The target is a putative XRE family transcriptional regulator from Tsukamurella: MSQASPSRPLSERLRFLFDYVYPRGREPFTPTEAVDAIRRAGGSMTTGHLSQLMSGKRANPGLGVLLELAGFFHVPLDYFADDELSEQIRSDIIAGAAVRDSGNRGVAARRYDPYRRYAEWTAGS

The starting design is a 94-residue minibinder: QVSLASMFNETMNLEEVLNLNEKEFRKKMKEALEFFLSKRKSPISKDFLRERYLQILSELKRIMSKRGKIKSSNYEKLKEEILKDFDEVVEKYQ

A model of the two together, with the target as the first chain:
Amino acid sequence: MSQASPSRPLSERLRFLFDYVYPRGREPFTPTEAVDAIRRAGGSMTTGHLSQLMSGKRANPGLGVLLELAGFFHVPLDYFADDELSEQIRSDIIAGAAVRDSGNRGVAARRYDPYRRYAEWTAGS
Amino acid sequence: QVSLASMFNETMNLEEVLNLNEKEFRKKMKEALEFFLSKRKSPISKDFLRERYLQILSELKRIMSKRGKIKSSNYEKLKEEILKDFDEVVEKYQ
Repeated sequence: MSQASPSRPLSERLRFLFDYVYPRGREPFTPTEAVDAIRRAGGSMTTGHLSQLMSGKRANPGLGVLLELAGFFHVPLDYFADDELSEQIRSDIIAGAAVRDSGNRGVAARRYDPYRRYAEWTAGS
Repeated sequence: QVSLASMFNETMNLEEVLNLNEKEFRKKMKEALEFFLSKRKSPISKDFLRERYLQILSELKRIMSKRGKIKSSNYEKLKEEILKDFDEVVEKYQ
């Protein structure tokens, strides 16, 4: 409990997700695409609000905002916590992005897969 | 399609949820629903509200279970209690 994980501001955590979490064969999502998808799913996100979060002008949004972002990126809310689990999730995301970019299709999905929504299915399903 | 995630924007943030025990979590879920209904000016279907409320509960349970805050064996009982509170709150606000 007293052993600290790296502290990362919310703006950095969001920039990381946009940089790393997107399907094979396309560019990273734009903030506008994320807002559109969140709103199609019934969320209340706006481009102005997301812009303020990504710039750091707002650092502690209510839980609903994080639920909408977590849902879009398919990450657990723990990613946004300042603890060791959030760093493990970050590392898993980096590894997943490397697999996506290498063209390797043989990696079996773990129970948590941040690319599930946009990733190709493995043959073992 | 309406997400009720925004009901929690006025009542709690992530750090609050991650530090709650089951009793405190039940209380906060009830308070969020009460706040949402007290501020709402348009009617909303009880069945639709229940469905969305349970979707949010399922997401939070997953996260809190990873933190050891809610035992998996207790989830069904907690869910039953939360739904009892849901019925009470909806009846109050009709």

The site is a mostly helical patch of the target, where Leu63, Leu66, Leu67, Leu77 and Phe80 form a nonpolar surface flanked by the Gly42 loop and the acidic Asp78 and Asp83. The binder meets it with its first and second helices, the adjoining loops and its fourth helix. All structures and binding outcomes here are computed, and none has been measured.

The first mutant has glutamate in place of Asp47, a residue of the binder's fourth helix with no steady target contact. Predicted affinity is essentially unchanged. Glutamate also makes no lasting contact, so lengthening this acid probably matters little, and the starting sequence remains the working design.

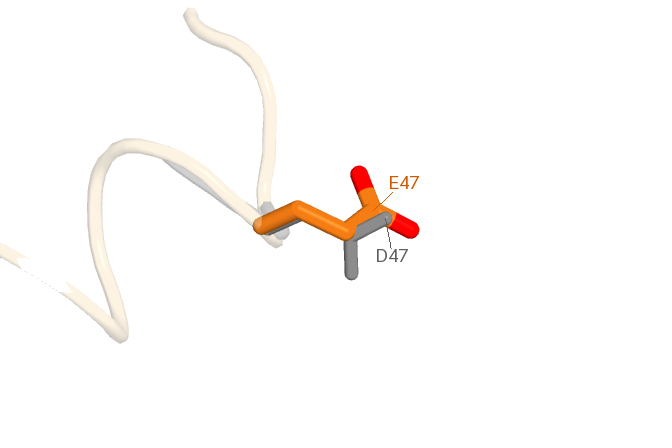
Glutamate in place of Asp47, with no target residue near enough to draw; in the close-ups, old side chains are gray, new ones orange and target residues blue. Throughout, dashed lines are the polar contacts of just the one model drawn; a bond that most other predictions lack is treated as absent in the text.

In the second helix, a mutant puts leucine in place of Glu15 and of Val17, and tyrosine in place of Leu18. Glu15 has no steady contact, while Val17 grazes the target's Leu63 and Leu18 its Ala81. Predicted affinity falls sharply, and the changes are dropped. No reliable pose emerges. Larger side chains may crowd this helix, but the contacts cannot show which change is responsible.

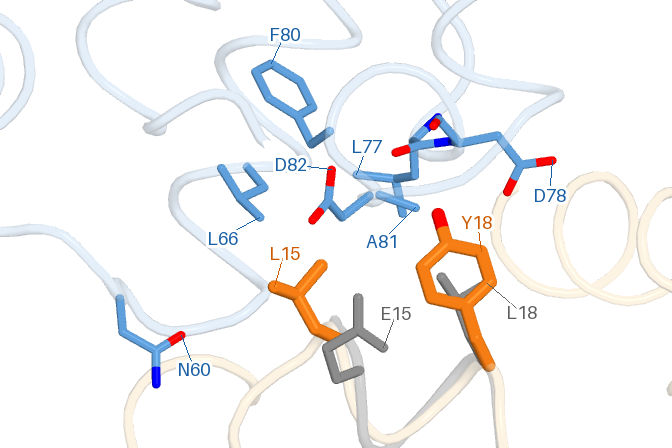
Tyrosine in place of Leu18 and leucine in place of Glu15, laid onto the earlier pose near target Leu77, Phe80 and Ala81.

Next comes glutamine in place of Glu59, a fourth-helix residue that only brushes the target's Leu67. Predicted affinity rises. Gln59 hydrogen-bonds to the backbone of target Leu77, binder Lys66 gains a salt bridge to Asp82, and binder Leu14 trades Phe80 for Ala81. A neutral amide probably suits this acidic neighborhood better than a carboxylate. Gln59 enters the working design.

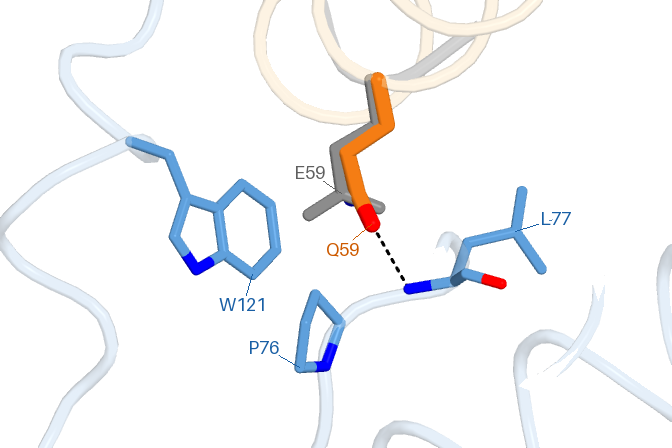
Glutamine in place of Glu59, with target Pro76, Leu77 and Trp121.

Another mutant has glycine in place of Gln55, glutamate in place of Leu60 and histidine in place of Ile63. Gln55 skims the target's tail, Leu60 rests on its Leu63, and Ile63 lies against its Leu77, Asp78 and Ala81. Together these are computed to be highly unfavorable and are discarded. The binder has no dependable pose. Polar groups may be poorly tolerated against the target's leucines, and glycine may also weaken the helix.

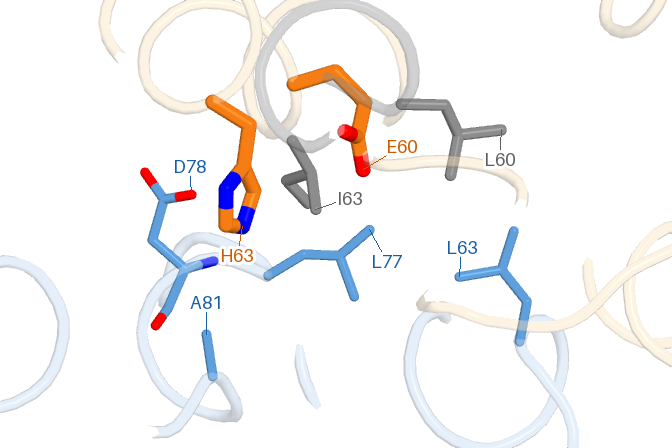
Histidine in place of Ile63 and glutamate in place of Leu60, with target Leu63, Leu77, Asp78 and Ala81.

Lysine in place of Arg52, which has no steady contact, is paired with glutamate in place of Gln59, which bonds to the target's Leu77 backbone. Predicted affinity decreases, so neither is kept. Glu59 retains that bond but brings its negative charge close to the target's Asp78, and binder Lys66 loses its salt bridge to Asp82. Repulsion is the likely cause, in agreement with the earlier single change at this position.

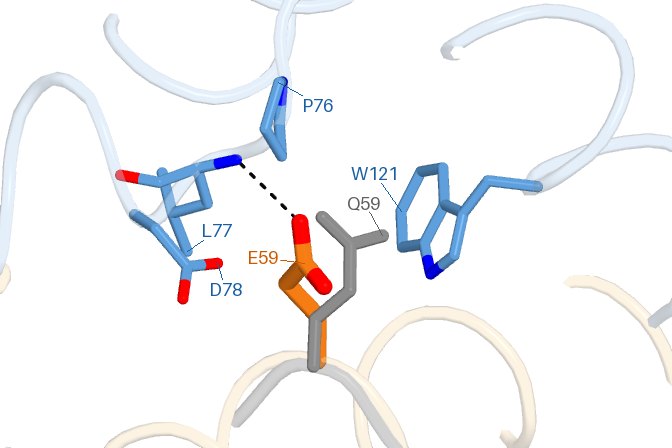
Glutamate in place of Gln59, with target Pro76, Leu77, Asp78 and Trp121.

Consider serine in place of Asn9, in the first helix, with phenylalanine in place of Gln55. Asn9 lightly touches the target's Ser44, Gly64 and Glu68, and Gln55 its Thr122 and Gly124. The pair is predicted to impair binding and is set aside. Ser9 only grazes target Gly62 and Leu63, while Phe55 settles against Thr122 and Ser125. The added contact with the tail brings no net benefit, perhaps because serine is too short to do asparagine's job.

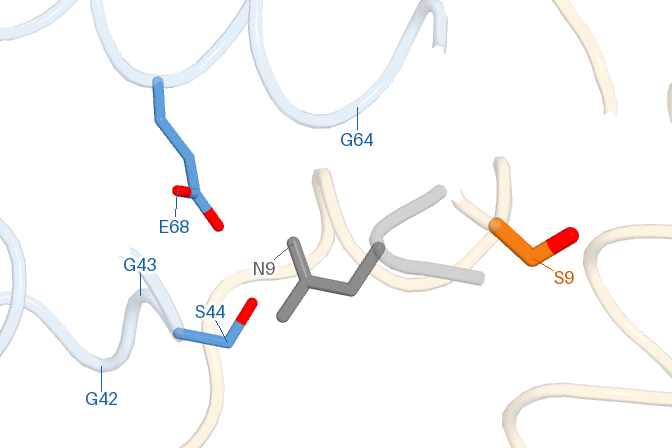
Serine in place of Asn9, with target Ser44, Gly64 and Glu68.

The following mutant carries tyrosine in place of Phe8, isoleucine in place of Ser58 and tyrosine in place of Arg67. Phe8 covers the target's Leu63 and Leu67, Ser58 brushes its Ser125, and Arg67 bonds to its Ala81 backbone. Predicted affinity falls steeply, and the working design stands. Tyr8 keeps only Leu63, Ile58 skims the tail, and Tyr67 contacts and hydrogen-bonds to target Asp83. A hydroxyl beside the nonpolar patch could be costly, though the changes cannot be separated.

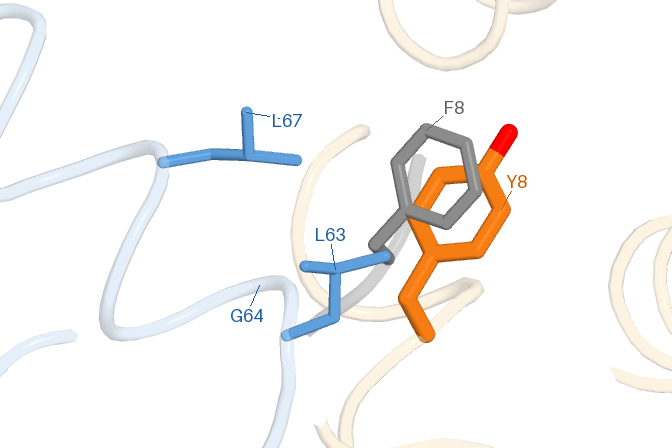
Tyrosine in place of Phe8, with target Leu63, Gly64 and Leu67.

Now take leucine in place of Thr11 and threonine in place of Leu54, two binder positions without steady target contacts. Predicted affinity decreases, and both are left behind. Neither new residue engages the target, although binder Ser3 gains a backbone hydrogen bond to Gly42 and binder Lys66 a salt bridge to Glu84. The contacts do not explain the loss.

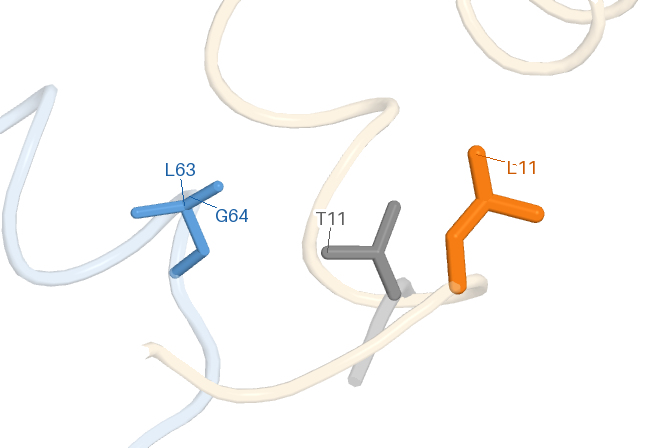
Leucine in place of Thr11, with target Leu63 and Gly64.

Histidine in place of Arg67 alters the binder residue that bonds to the target's Ala81 backbone. Predicted affinity holds about level. His67 lies against target Asp82 and hydrogen-bonds to it, and binder Lys66 again reaches Glu84. One polar contact seems to substitute for another, and the change is not adopted.

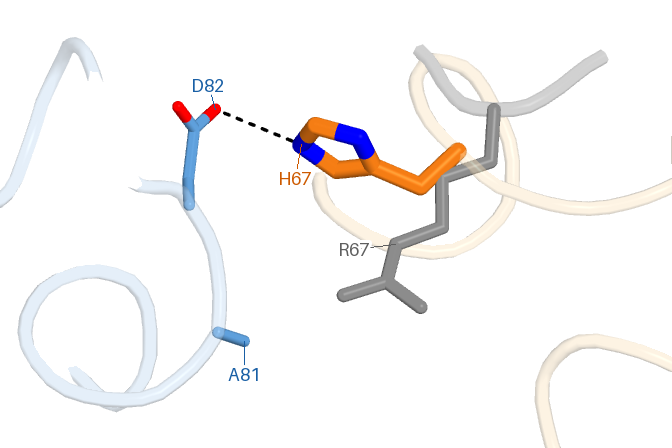
Histidine in place of Arg67, with target Ala81 and Asp82.

A further mutant combines histidine in place of Arg67 with proline in place of Val2 and asparagine in place of Gln55. Arg67 has its bond to Ala81, Val2 has no steady contact, and Gln55 grazes the target's tail. The combination is predicted to improve binding and becomes the working design. His67 again engages target Asp82, Pro2 brushes Gly42, and Asn55 leaves the tail. The Ser3 bond to Gly42 and the Lys66 bridge to Glu84 reappear. Since histidine alone makes little difference, the gain presumably needs Pro2, Asn55 or both; proline may steady the binder's opening loop.

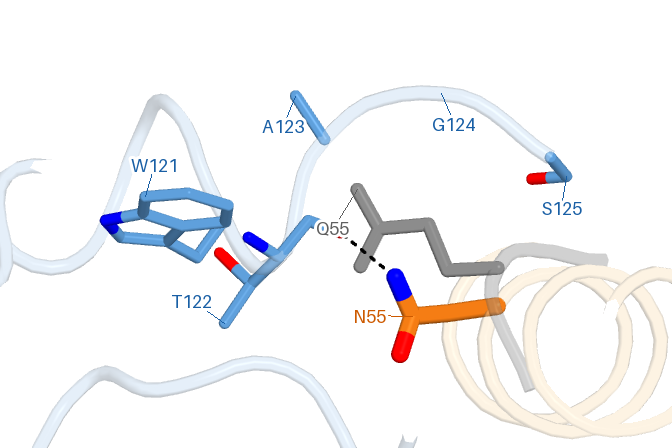
Asparagine in place of Gln55, with the target's tail from Trp121 to Ser125.

Phenylalanine then goes in place of both Ile63 and Lys66. Ile63 sits against the target's Leu77 and Ala81, and Lys66 forms salt bridges with its Asp82 and Glu84. Predicted affinity increases, and both changes are carried forward. The pose shifts, with Phe63 on target Leu77 and Asp78 and Phe66 on Leu85. Binder Ser3 moves from Gly42 to Gly43 and Ser44, and Gln59 lets go of the Leu77 backbone. Burying nonpolar surface may outweigh the lost salt bridges, but neither ring can be credited alone.

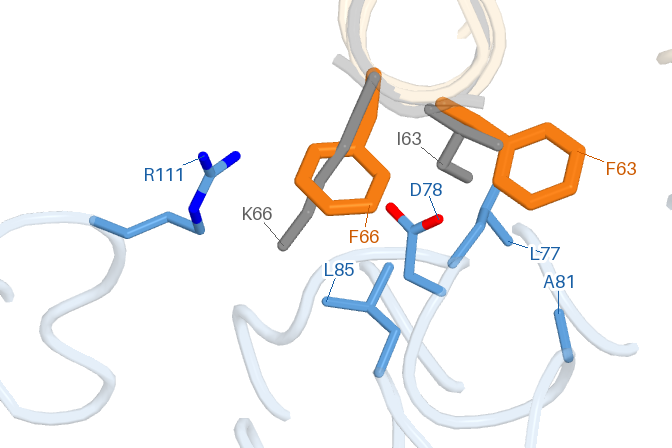
Phenylalanine in place of Ile63 and Lys66, with target Leu77, Asp78, Ala81 and Leu85.

Serine in place of Met12 comes with isoleucine in place of Leu60. Met12, in a loop, holds the target's Leu63 through both packing and a backbone hydrogen bond, while Leu60 spans its Leu63 and Leu67. Predicted affinity falls a long way, and the mutant is rejected. Ser12 merely grazes target Pro61, and Ile60 keeps only Leu67. Binder Thr11 takes over the contacts with Leu63, but its small side chain probably cannot make up the lost cover.

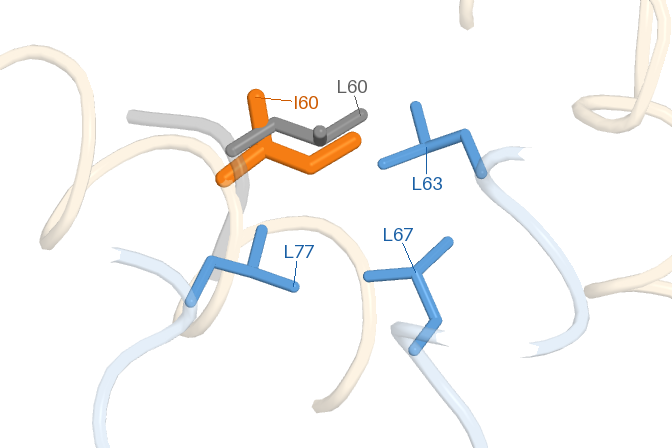
Isoleucine in place of Leu60, with target Leu63, Leu67 and Leu77.

Isoleucine in place of Leu60, the residue spanning those two target leucines, is also tried alone. It is computed to be strongly unfavorable, so leucine stays. This time Ile60 keeps Leu63 and loses Leu67, and binder Ser3, Ala5 and Val17 also lose packing. Isoleucine branches nearer the backbone and apparently cannot reach both leucines, so shape seems to matter here as well as hydrophobicity.

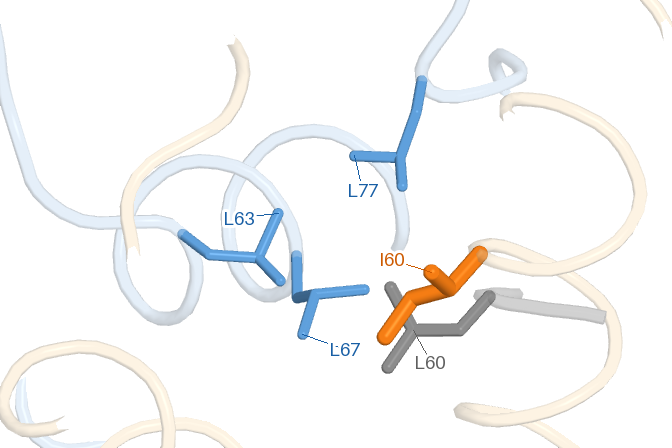
Isoleucine in place of Leu60 as a single change, with target Leu63, Leu67 and Leu77.

The next mutant has asparagine in place of Ser3, isoleucine in place of Ala5 and methionine in place of Val17. Ser3 hydrogen-bonds to the target's Ser44 and Glu68, Ala5 nestles against its Gly64, Leu67 and Glu68, and Val17 touches its Leu63. Predicted affinity decreases markedly, and none is retained. The model finds no convincing pose. Each replacement is larger, which suggests crowding at one or more of these positions.

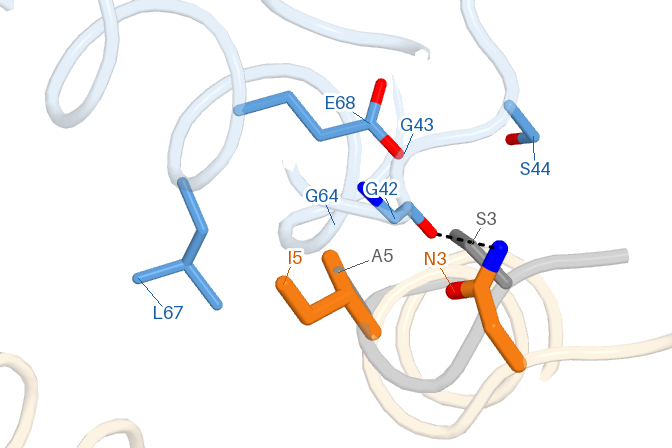
Asparagine in place of Ser3 and isoleucine in place of Ala5, with target Ser44, Gly64, Leu67 and Glu68.

Methionine in place of Leu14 is joined by serine in place of Arg52 and leucine in place of Phe63. Leu14 fits among the target's Leu66, Leu77, Phe80 and Ala81, Arg52 now bonds to its Ala41 backbone, and Phe63 covers its Leu77 and Asp78. The set is predicted to impair binding severely and is not kept. The pose moves. Met14 keeps the same partners, but Ser52 loses Ala41, and the binder's new Leu63 loses target Leu77. The shortened side chains are plausible causes, though methionine may also fit less well.

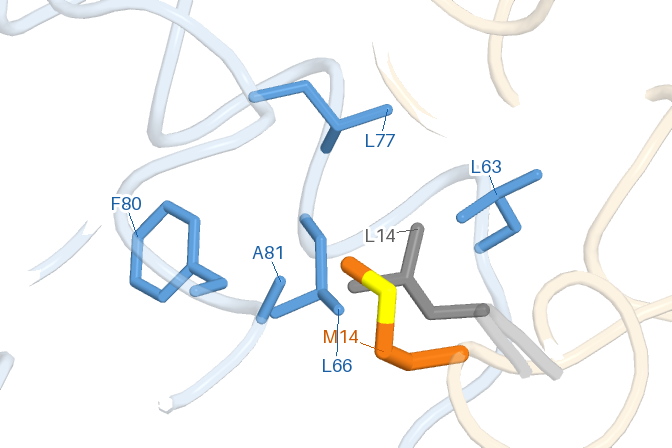
Methionine in place of Leu14, with target Leu66, Leu77, Phe80 and Ala81.

Asparagine in place of Ser58 changes a fourth-helix residue with no steady target contact. Predicted affinity stays much the same. Asn58 just reaches the target's Trp121 and Thr122, probably too lightly to matter, and serine remains.

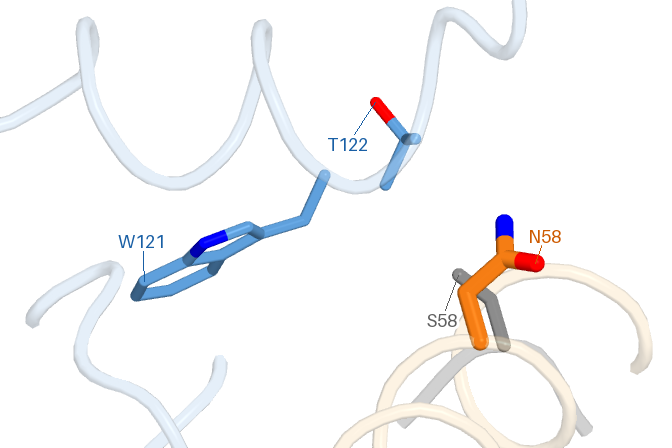
Asparagine in place of Ser58, with target Trp121 and Thr122.

The best design overall carries Pro2, Asn55, Gln59, Phe63, Phe66 and His67, and its predicted affinity is far above that of the start.

Its sequence is: QPSLASMFNETMNLEEVLNLNEKEFRKKMKEALEFFLSKRKSPISKDFLRERYLNILSQLKRFMSFHGKIKSSNYEKLKEEILKDFDEVVEKYQ

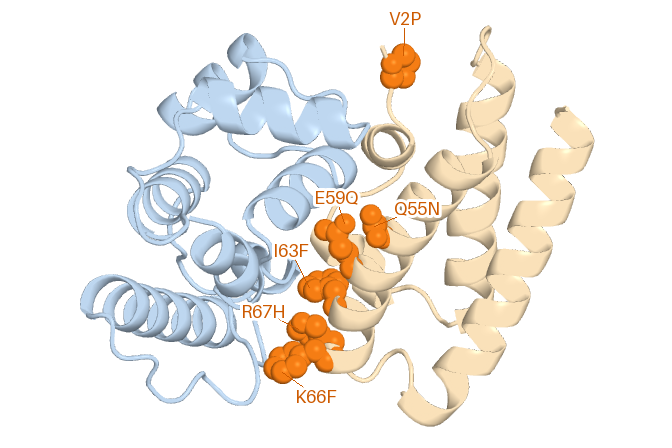
The final complex, with the target pale blue, the binder pale orange and the side chains that differ from the start as orange spheres.

The predictions favor close nonpolar cover of the target's leucines. Binder Phe8, Met12, Val17 and Leu60 surround target Leu63, Ile56 and Leu60 meet Leu67, and Leu14 fits beside Leu66 and Phe80. The clearest requirement is leucine at binder position 60, where even isoleucine is computed to be costly. Phenylalanines at 63 and 66, favored as a pair, cover the target's Leu77 and Leu85.

Around this core, the models favor small residues at binder positions 3 and 5, and hydrogen bonds to the target's backbone: Asn9 to Gly64 and Val65, Met12 to Leu63, Arg52 to Ala41, and Gln59, in the final pose, to Leu67. Binder position 67 accepts arginine or histidine beside the acidic residues. The predictions argue against an acid at binder position 59 and, less certainly because the changes come in groups, against polar groups on the leucine patch and extra bulk at positions 3, 5 and 17. Reaching for the target's tail brings no predicted gain in these mutants.